The target is an OB domain-containing protein: MALQVRVSELKRGVKHVVVEGVVRDMGPVKEFQLPEPLEPARYATATLADDSGEIKLTLWNYDMEGVEAGKRIRVEDGYVTSFKGRLQLNVGFTGRVVLLGAT

The starting binder is a nanobody, numbered sequentially along its chain: QVQLVESGGGLVQPGGSLRLSCAASGRDVFLTMFYLMAWFRQAPGQGLEAVATIYYGGGSIYYADSVKGRFTISRDNSKNTLYLQMNSLRAEDTAVYYCAALDTSANPLLYWGQGTLVTVSS

Co-folded model of the target and the binder:
């Protein structure tokens, strides 16, 4: 069951969340090399913000399409991990990124 | 941290069947956190071969030509387990089979199991 939450409510280990916000920035596309014959997987990191805070958002493959600074988006079926004490919002297996209108 | 443990290997005659399991465990682990999960194999003296891959986001599945129609990859998210059903086994399927998973975080790792041996012999 999906839970609509504010960025400040995100905690390590939550899953199946719905988060809306504005993209503050979008980092470069990176590639993760996989054993042949698998094609490299592509990913990038964005900063997603609402009026409660901001969080790093990881985007893989098609989840990146149309995402750029200034876009309002909704992450559906997200999950939160931690790396070196910093929270990261990720898109789950059944999740997606929905592009909302400009504000 | 993610740990992958394979099981279900063994000795089987040509034409037989085996089902391999790959149990994922660790802090906050669940299968839908992975961008992909895959089975690889390595026969003695050979390189690593991708056997079957399941991708998140639409459930796309890839099989090597050598196993199409005989092998089926699947997941049971409630048990945090990836499966490989192997039917109509042949001598050339003899290999150590490895489970692998790539997480969807900004600091991604490709996790590997220790492998399970499948021997197809008369």
């Amino acid at each position: 069951m999906a839970l609509q939450v504010r960025v400040s409510e995100l905690k390590r280990g939550v899953k199946h969340v719905v988060v809306e916000g504005v993209v503050r920035d979008m980092g470069p596309v990176k590639e993760f090399q996989l054993p042949e014959p698998l094609e490299p997987a592509r990913y990038a990191t964005a900063t997603l913000a609402d009026d409660s805070g901001e969080i790093k958002l990881t985007l893989w493959n098609y989840d990146m399409e149309g995402v750029e600074a200034g876009k309002r988006i909704r992450v559906e079926d997200g999950y939160v991990t931690s790396f070196k004490g910093r929270l990261q919002l990720n898109v789950g297996f059944t999740g997606r990124v929905v592009l909302l209108g400009a504000t | 941290q993610v740990q992958l443990v394979e099981s279900g290997g063994g000795l089987v005659q040509p034409g037989g069947s085996l089902r391999l399991s790959c149990a994922a465990s660790g802090r906050d682990v669940f299968l839908t956190m992975f961008y992909l999960m895959a089975w690889f194999r390595q026969a003695p003296g050979q390189g690593l071969e991708a056997v079957a891959t399941i991708y998140y986001g639409g459930g796309s599945i890839y099989y090597a030509d050598s196993v199409k129609g005989r092998f089926t990859i699947s997941r049971d998210n409630s048990k945090n387990t990836l499966y490989l059903q192997m039917n109509s086994l042949r001598a050339e399927d003899t290999a150590v089979y490895y489970c692998a998973a790539l997480d969807t975080s900004a600091n991604p790792l490709l996790y590997w199991g220790q492998g399970t041996l499948v021997t197809v012999s008369s």

All structures and effects described here are computed predictions, not measurements, and real binding may differ.

The first mutant carries M33E in CDR1, where methionine rests against target Y79 and hydrogen bonds to it through the backbone. After M33E, the binder is predicted to match the starting design in affinity. Glutamate keeps both contacts, touches target G92, and adds a salt bridge to K15 and a hydrogen bond to the F93 backbone. The cost of partly burying a charge may cancel these gains. The starting design remains the reference, the best design so far, on which each mutant is built.

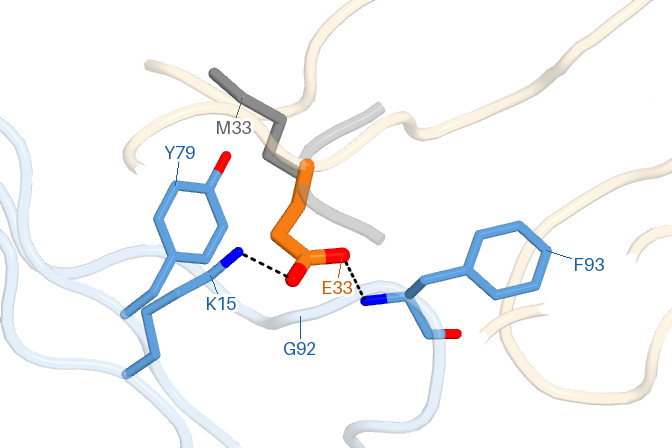
M33E is shown with target K15, Y79, G92 and F93, the old side chain in gray, the new in orange and the target in blue. In every panel, a dashed line is a polar contact in that particular model; a bond that most other predictions lack is treated as absent in the text.

The next mutant pairs T32N in CDR1 with N107Y in CDR3. Binder T32 lies against target F93, their backbones hydrogen bonded, while N107 touches target F83 and hydrogen bonds to Q88. This form is expected to grip the target less tightly. N32 preserves the threonine's contacts, whereas Y107 keeps F83 but loses the Q88 bond, a plausible cause of the decline.

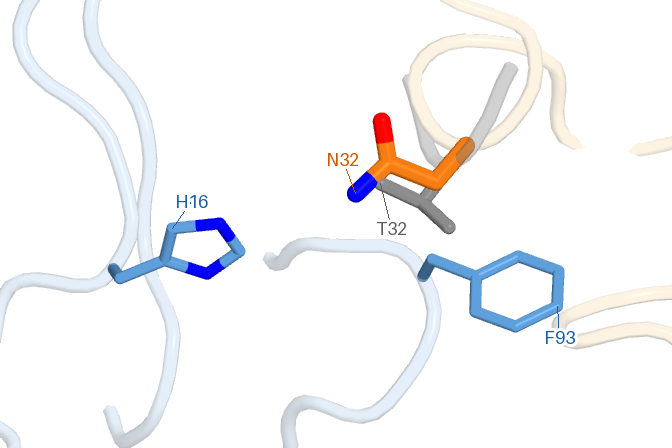
T32N sits near target H16 and F93.

P108L and L110I alter two CDR3 residues that share target F32. The proline also meets target Y43 and W60, and the leucine meets L34 and P35. This mutant's modelled binding falls far short of the reference. No reliable bound arrangement emerges, so one can only infer that this hydrophobic patch is sensitive to shape.

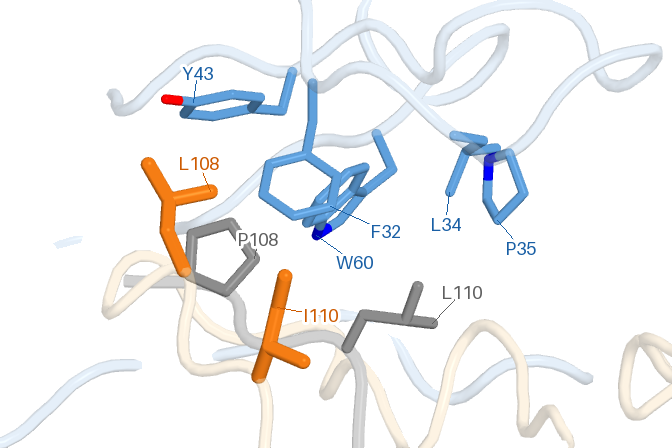
P108L and L110I appear with target F32, L34, P35, Y43 and W60.

L110P alone replaces the leucine that covers target F32, L34 and P35. With it, the binder is predicted to bind far less avidly, and its position on the target is uncertain. Proline has less reach and constrains the backbone, either of which could unsettle CDR3.

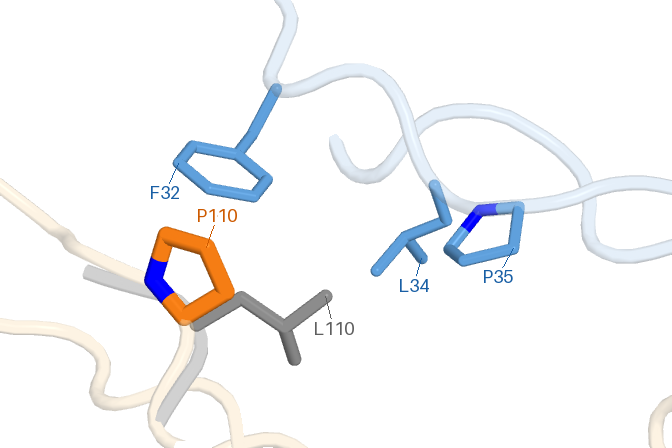
L110P is overlaid on the reference pose beside target F32, L34 and P35.

Y35F in CDR1 comes with L102M in CDR3. The tyrosine contacts target A41, W60 and N61, hydrogen bonding to the last, and the leucine sits against target F32 and W60. After these replacements, the binder shows a loss in predicted affinity. The new contacts cannot be placed with confidence, but the missing hydroxyl or the more flexible methionine could be responsible.

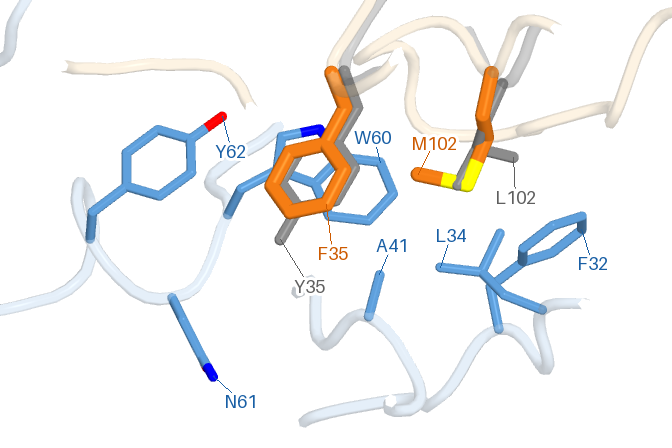
Y35F and L102M are drawn with target F32, A41, W60 and N61.

T104G removes a CDR3 side chain that leans on target W60 and hydrogen bonds to Y79. The T104G form is predicted to grip much more tightly and becomes the reference. Glycine retains just the existing backbone bond to W60, while binder Y56 gains contact with target V91. The contacts alone do not explain so large a gain; perhaps glycine lets the loop settle with less strain.

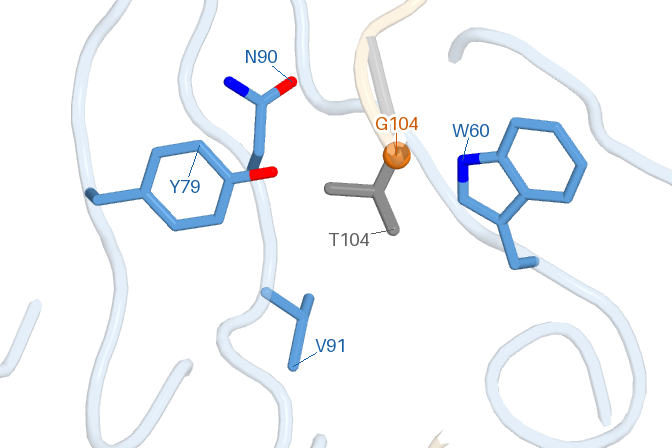
T104G lies among target W60, Y79, N90 and V91.

Y56W enlarges a CDR2 residue that now lies along target V91, G92 and F93 and hydrogen bonds to the G92 backbone. The mutant's computed binding parallels the reference, which is kept. Tryptophan holds only F93, but a new bond from the binder's A106 backbone to target Q88 may compensate.

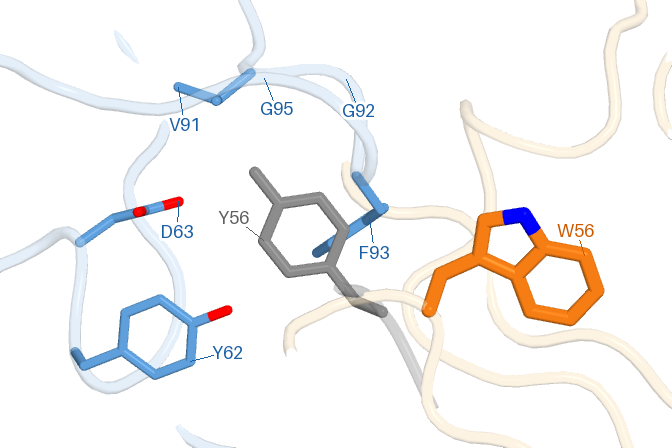
Y56W is shown with target D63, V91, G92, F93 and G95.

T53N in CDR2 and L109I in CDR3 change residues that only graze target L38 and F32, respectively. With both, the binder is expected to bind much as before, and neither is retained. The new side chains stay just as peripheral, which probably explains the tolerance.

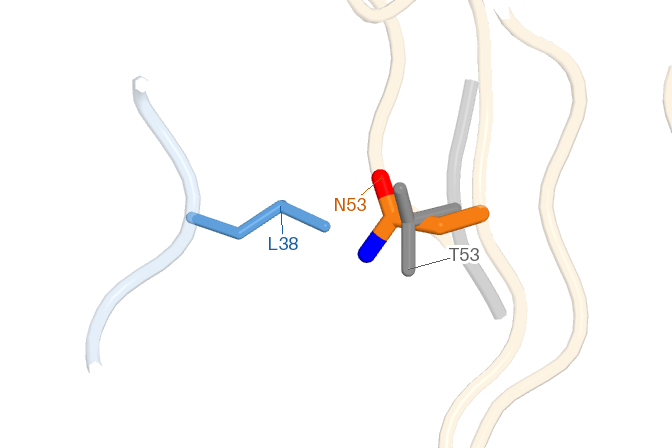
T53N appears beside target L38.

N107S shortens the CDR3 asparagine that touches target F83 and hydrogen bonds to Q88. After N107S, predicted affinity drops below that of the reference. Serine still meets F83 but, like tyrosine earlier, misses the Q88 bond, suggesting that the amide's reach and geometry matter.

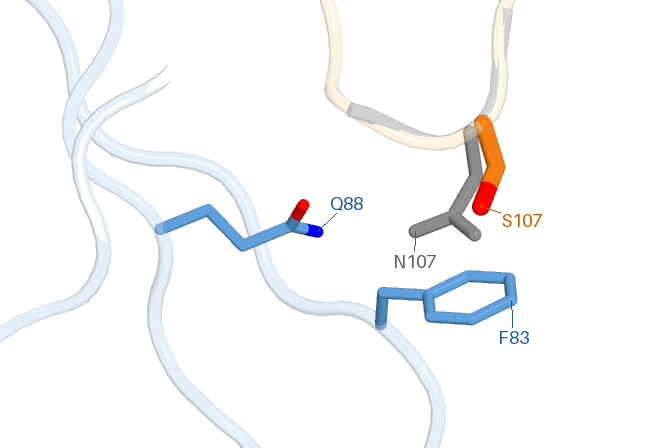
N107S is drawn with target F83 and Q88.

Y56K is combined with S105T. The CDR2 tyrosine covers target V91 through F93, while the CDR3 serine merely brushes a surface that includes target W60 and N90. This form is modelled to hold the target more tightly, so both replacements join T104G in the reference. Lysine keeps contact with V91 and F93, forms a salt bridge with target D63 and hydrogen bonds to the G95 backbone. Threonine settles against N90 and bonds to W60 through its backbone. Charge pairing, a snugger CDR3 or both may account for the gain.

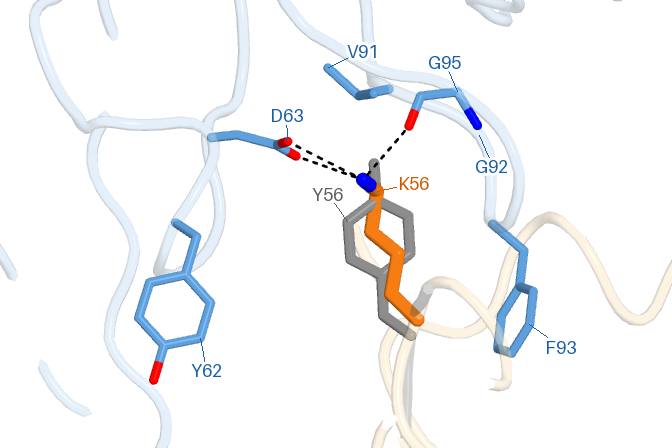
Y56K appears with target D63, V91, G92, F93 and G95.

L102S puts a small polar residue where the CDR3 leucine meets target F32 and W60. In predicted binding, the mutant greatly underperforms the reference. Its placement is unresolved, but serine presumably leaves those aromatic rings without a hydrophobic partner.

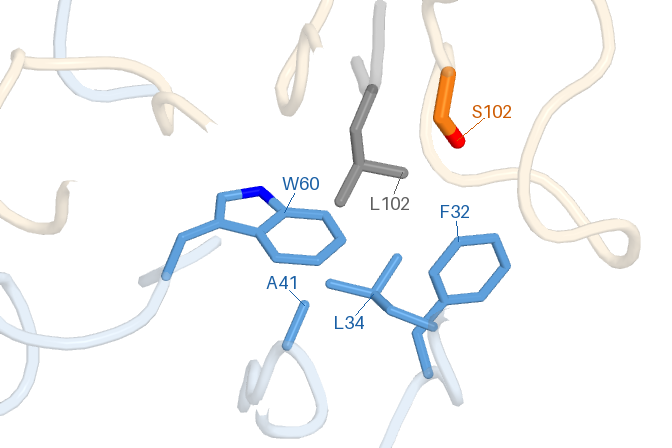
L102S is shown with target F32, L34, A41 and W60.

T105G and A106P change neighbors in CDR3. The threonine engages target W60 and N90, and the alanine rests on target T58, bonding to it through the backbone. With this pair, the binder is expected to bind far less avidly. Glycine makes only glancing contact, proline shifts to target F83 and Q88, and binder N107 loses its Q88 bond. Proline lacks a backbone NH, which may explain why the T58 bond disappears too.

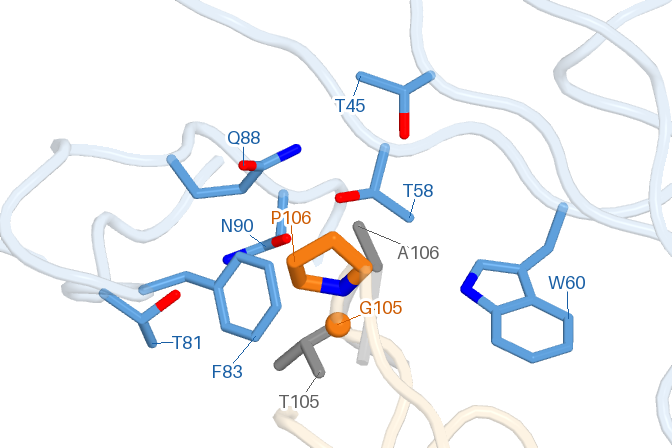
T105G and A106P lie near target T58, W60, F83, Q88 and N90.

Another mutant couples A106P with T105S, again replacing the residues that engage target T58, W60 and N90. After these replacements, the binder shows a large loss in computed affinity. Serine hardly engages, proline lies against target Q88, and the same hydrogen bonds vanish. Since earlier references carry S105, proline is the likelier cause, though it is not tested alone.

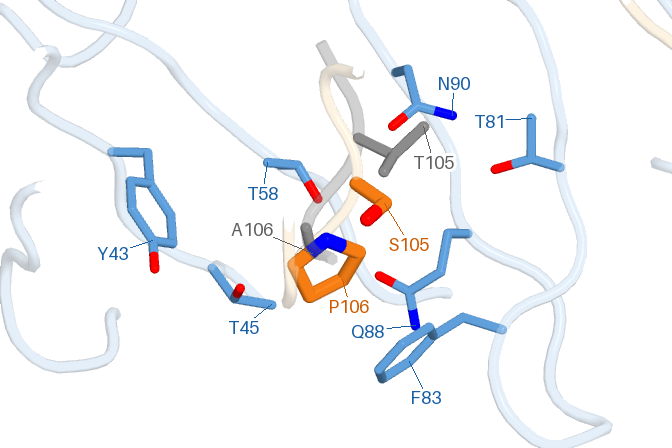
T105S and A106P are drawn with target T58, F83, Q88 and N90.

Y62M replaces a CDR2 tyrosine that rests on target L38. The Y62M form is predicted to grip about as tightly, and the reference stands. Methionine finds no lasting partner, so the original contact probably contributes little.

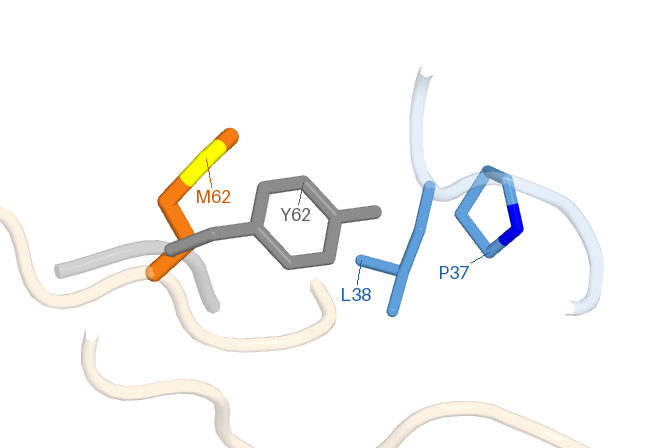
Binder Y62M appears with target P37 and L38.

N107G strips away the CDR3 side chain that meets target F83 and Q88. This mutant's modelled binding trails the reference by a wide margin. Glycine scarcely reaches F83 and loses the Q88 bond. Binder T105 also loses its bond to target W60, and A106 its packing against target T58, suggesting that the asparagine helps hold its neighbors in place.

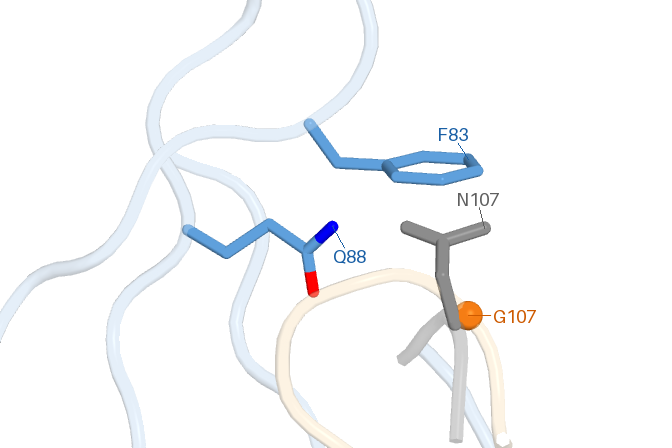
N107G is shown beside target F83 and Q88.

T32G trims the CDR1 residue that touches target F93 and shares a backbone hydrogen bond with it. With T32G, the binder is predicted to bind more avidly, and this mutant becomes the reference. The backbone bond survives, while binder R27 and Y62 pick up contacts with target R12 and P37, and binder A50 leaves target L38. The side chain seems dispensable, and removing it may let the binder seat more comfortably.

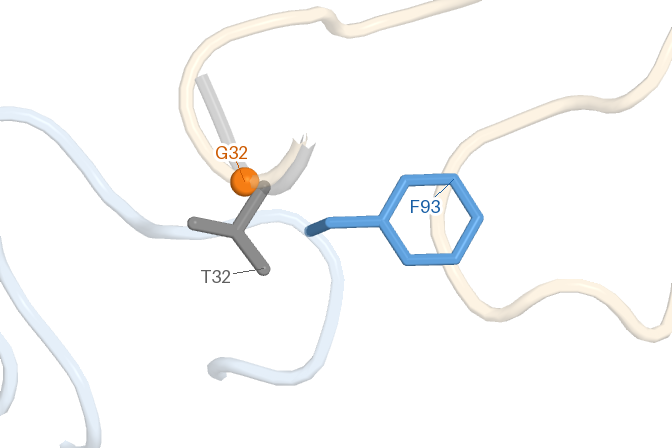
T32G sits next to target F93.

A106V adds bulk to the CDR3 alanine lying against target T58. After A106V, predicted affinity falls far below that of the reference. Valine keeps the backbone bond to T58 and reaches target T45, F83 and Q88, but binder T105 and N107 lose their bonds to W60 and Q88. As with proline, a larger residue appears to push the loop out of position.

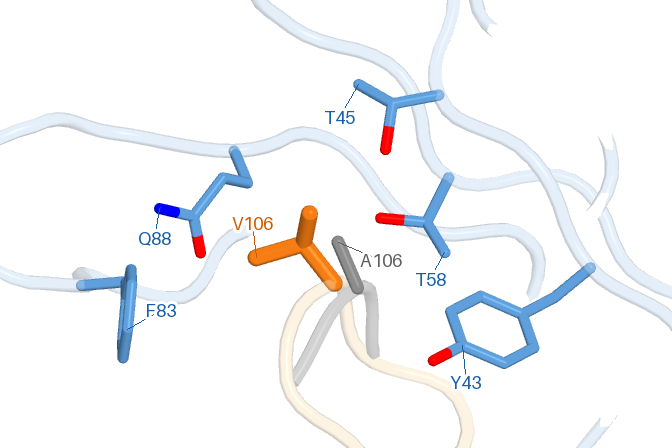
A106V is drawn with target Y43, T45, T58, F83 and Q88.

The best design overall carries T32G, Y56K, T104G and S105T, and is predicted to bind far better than the start, with a confidently modelled interface: QVQLVESGGGLVQPGGSLRLSCAASGRDVFLGMFYLMAWFRQAPGQGLEAVATIYKGGGSIYYADSVKGRFTISRDNSKNTLYLQMNSLRAEDTAVYYCAALDGTANPLLYWGQGTLVTVSS

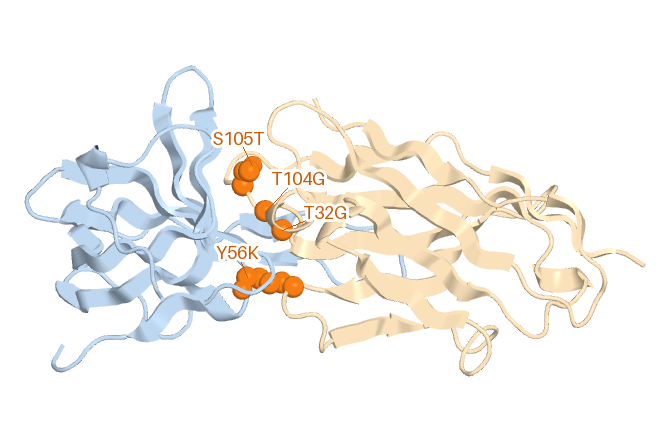
The final complex shows the target in pale blue and the binder in pale orange, with the replaced side chains as orange spheres.

Against this target, the predictions favor a binder whose CDR3 combines hydrophobic packing with well-placed hydrogen bonds. Binder L102, P108 and L110 cover the patch formed by target F32, L34, Y43 and W60, with Y35 of CDR1 alongside. Within CDR3, the preferred run is glycine at 104, threonine at 105, a small alanine at 106 and asparagine at 107, which together hydrogen bond to target W60, T58 and Q88. Near target F93, glycine suits binder position 32, and lysine at 56 pairs with target D63, although its benefit is seen only together with T105.

The predictions disfavor bulk at binder position 106, loss of the amide at 107, a small polar residue at 102 and proline at 110, as well as the paired replacements at 35 and 102 and at 108 and 110. The replacements tried at 33, 53, 62 and 109 make little difference. Extra contacts seem to count for less here than letting the loops lie close with their hydrogen bonds intact.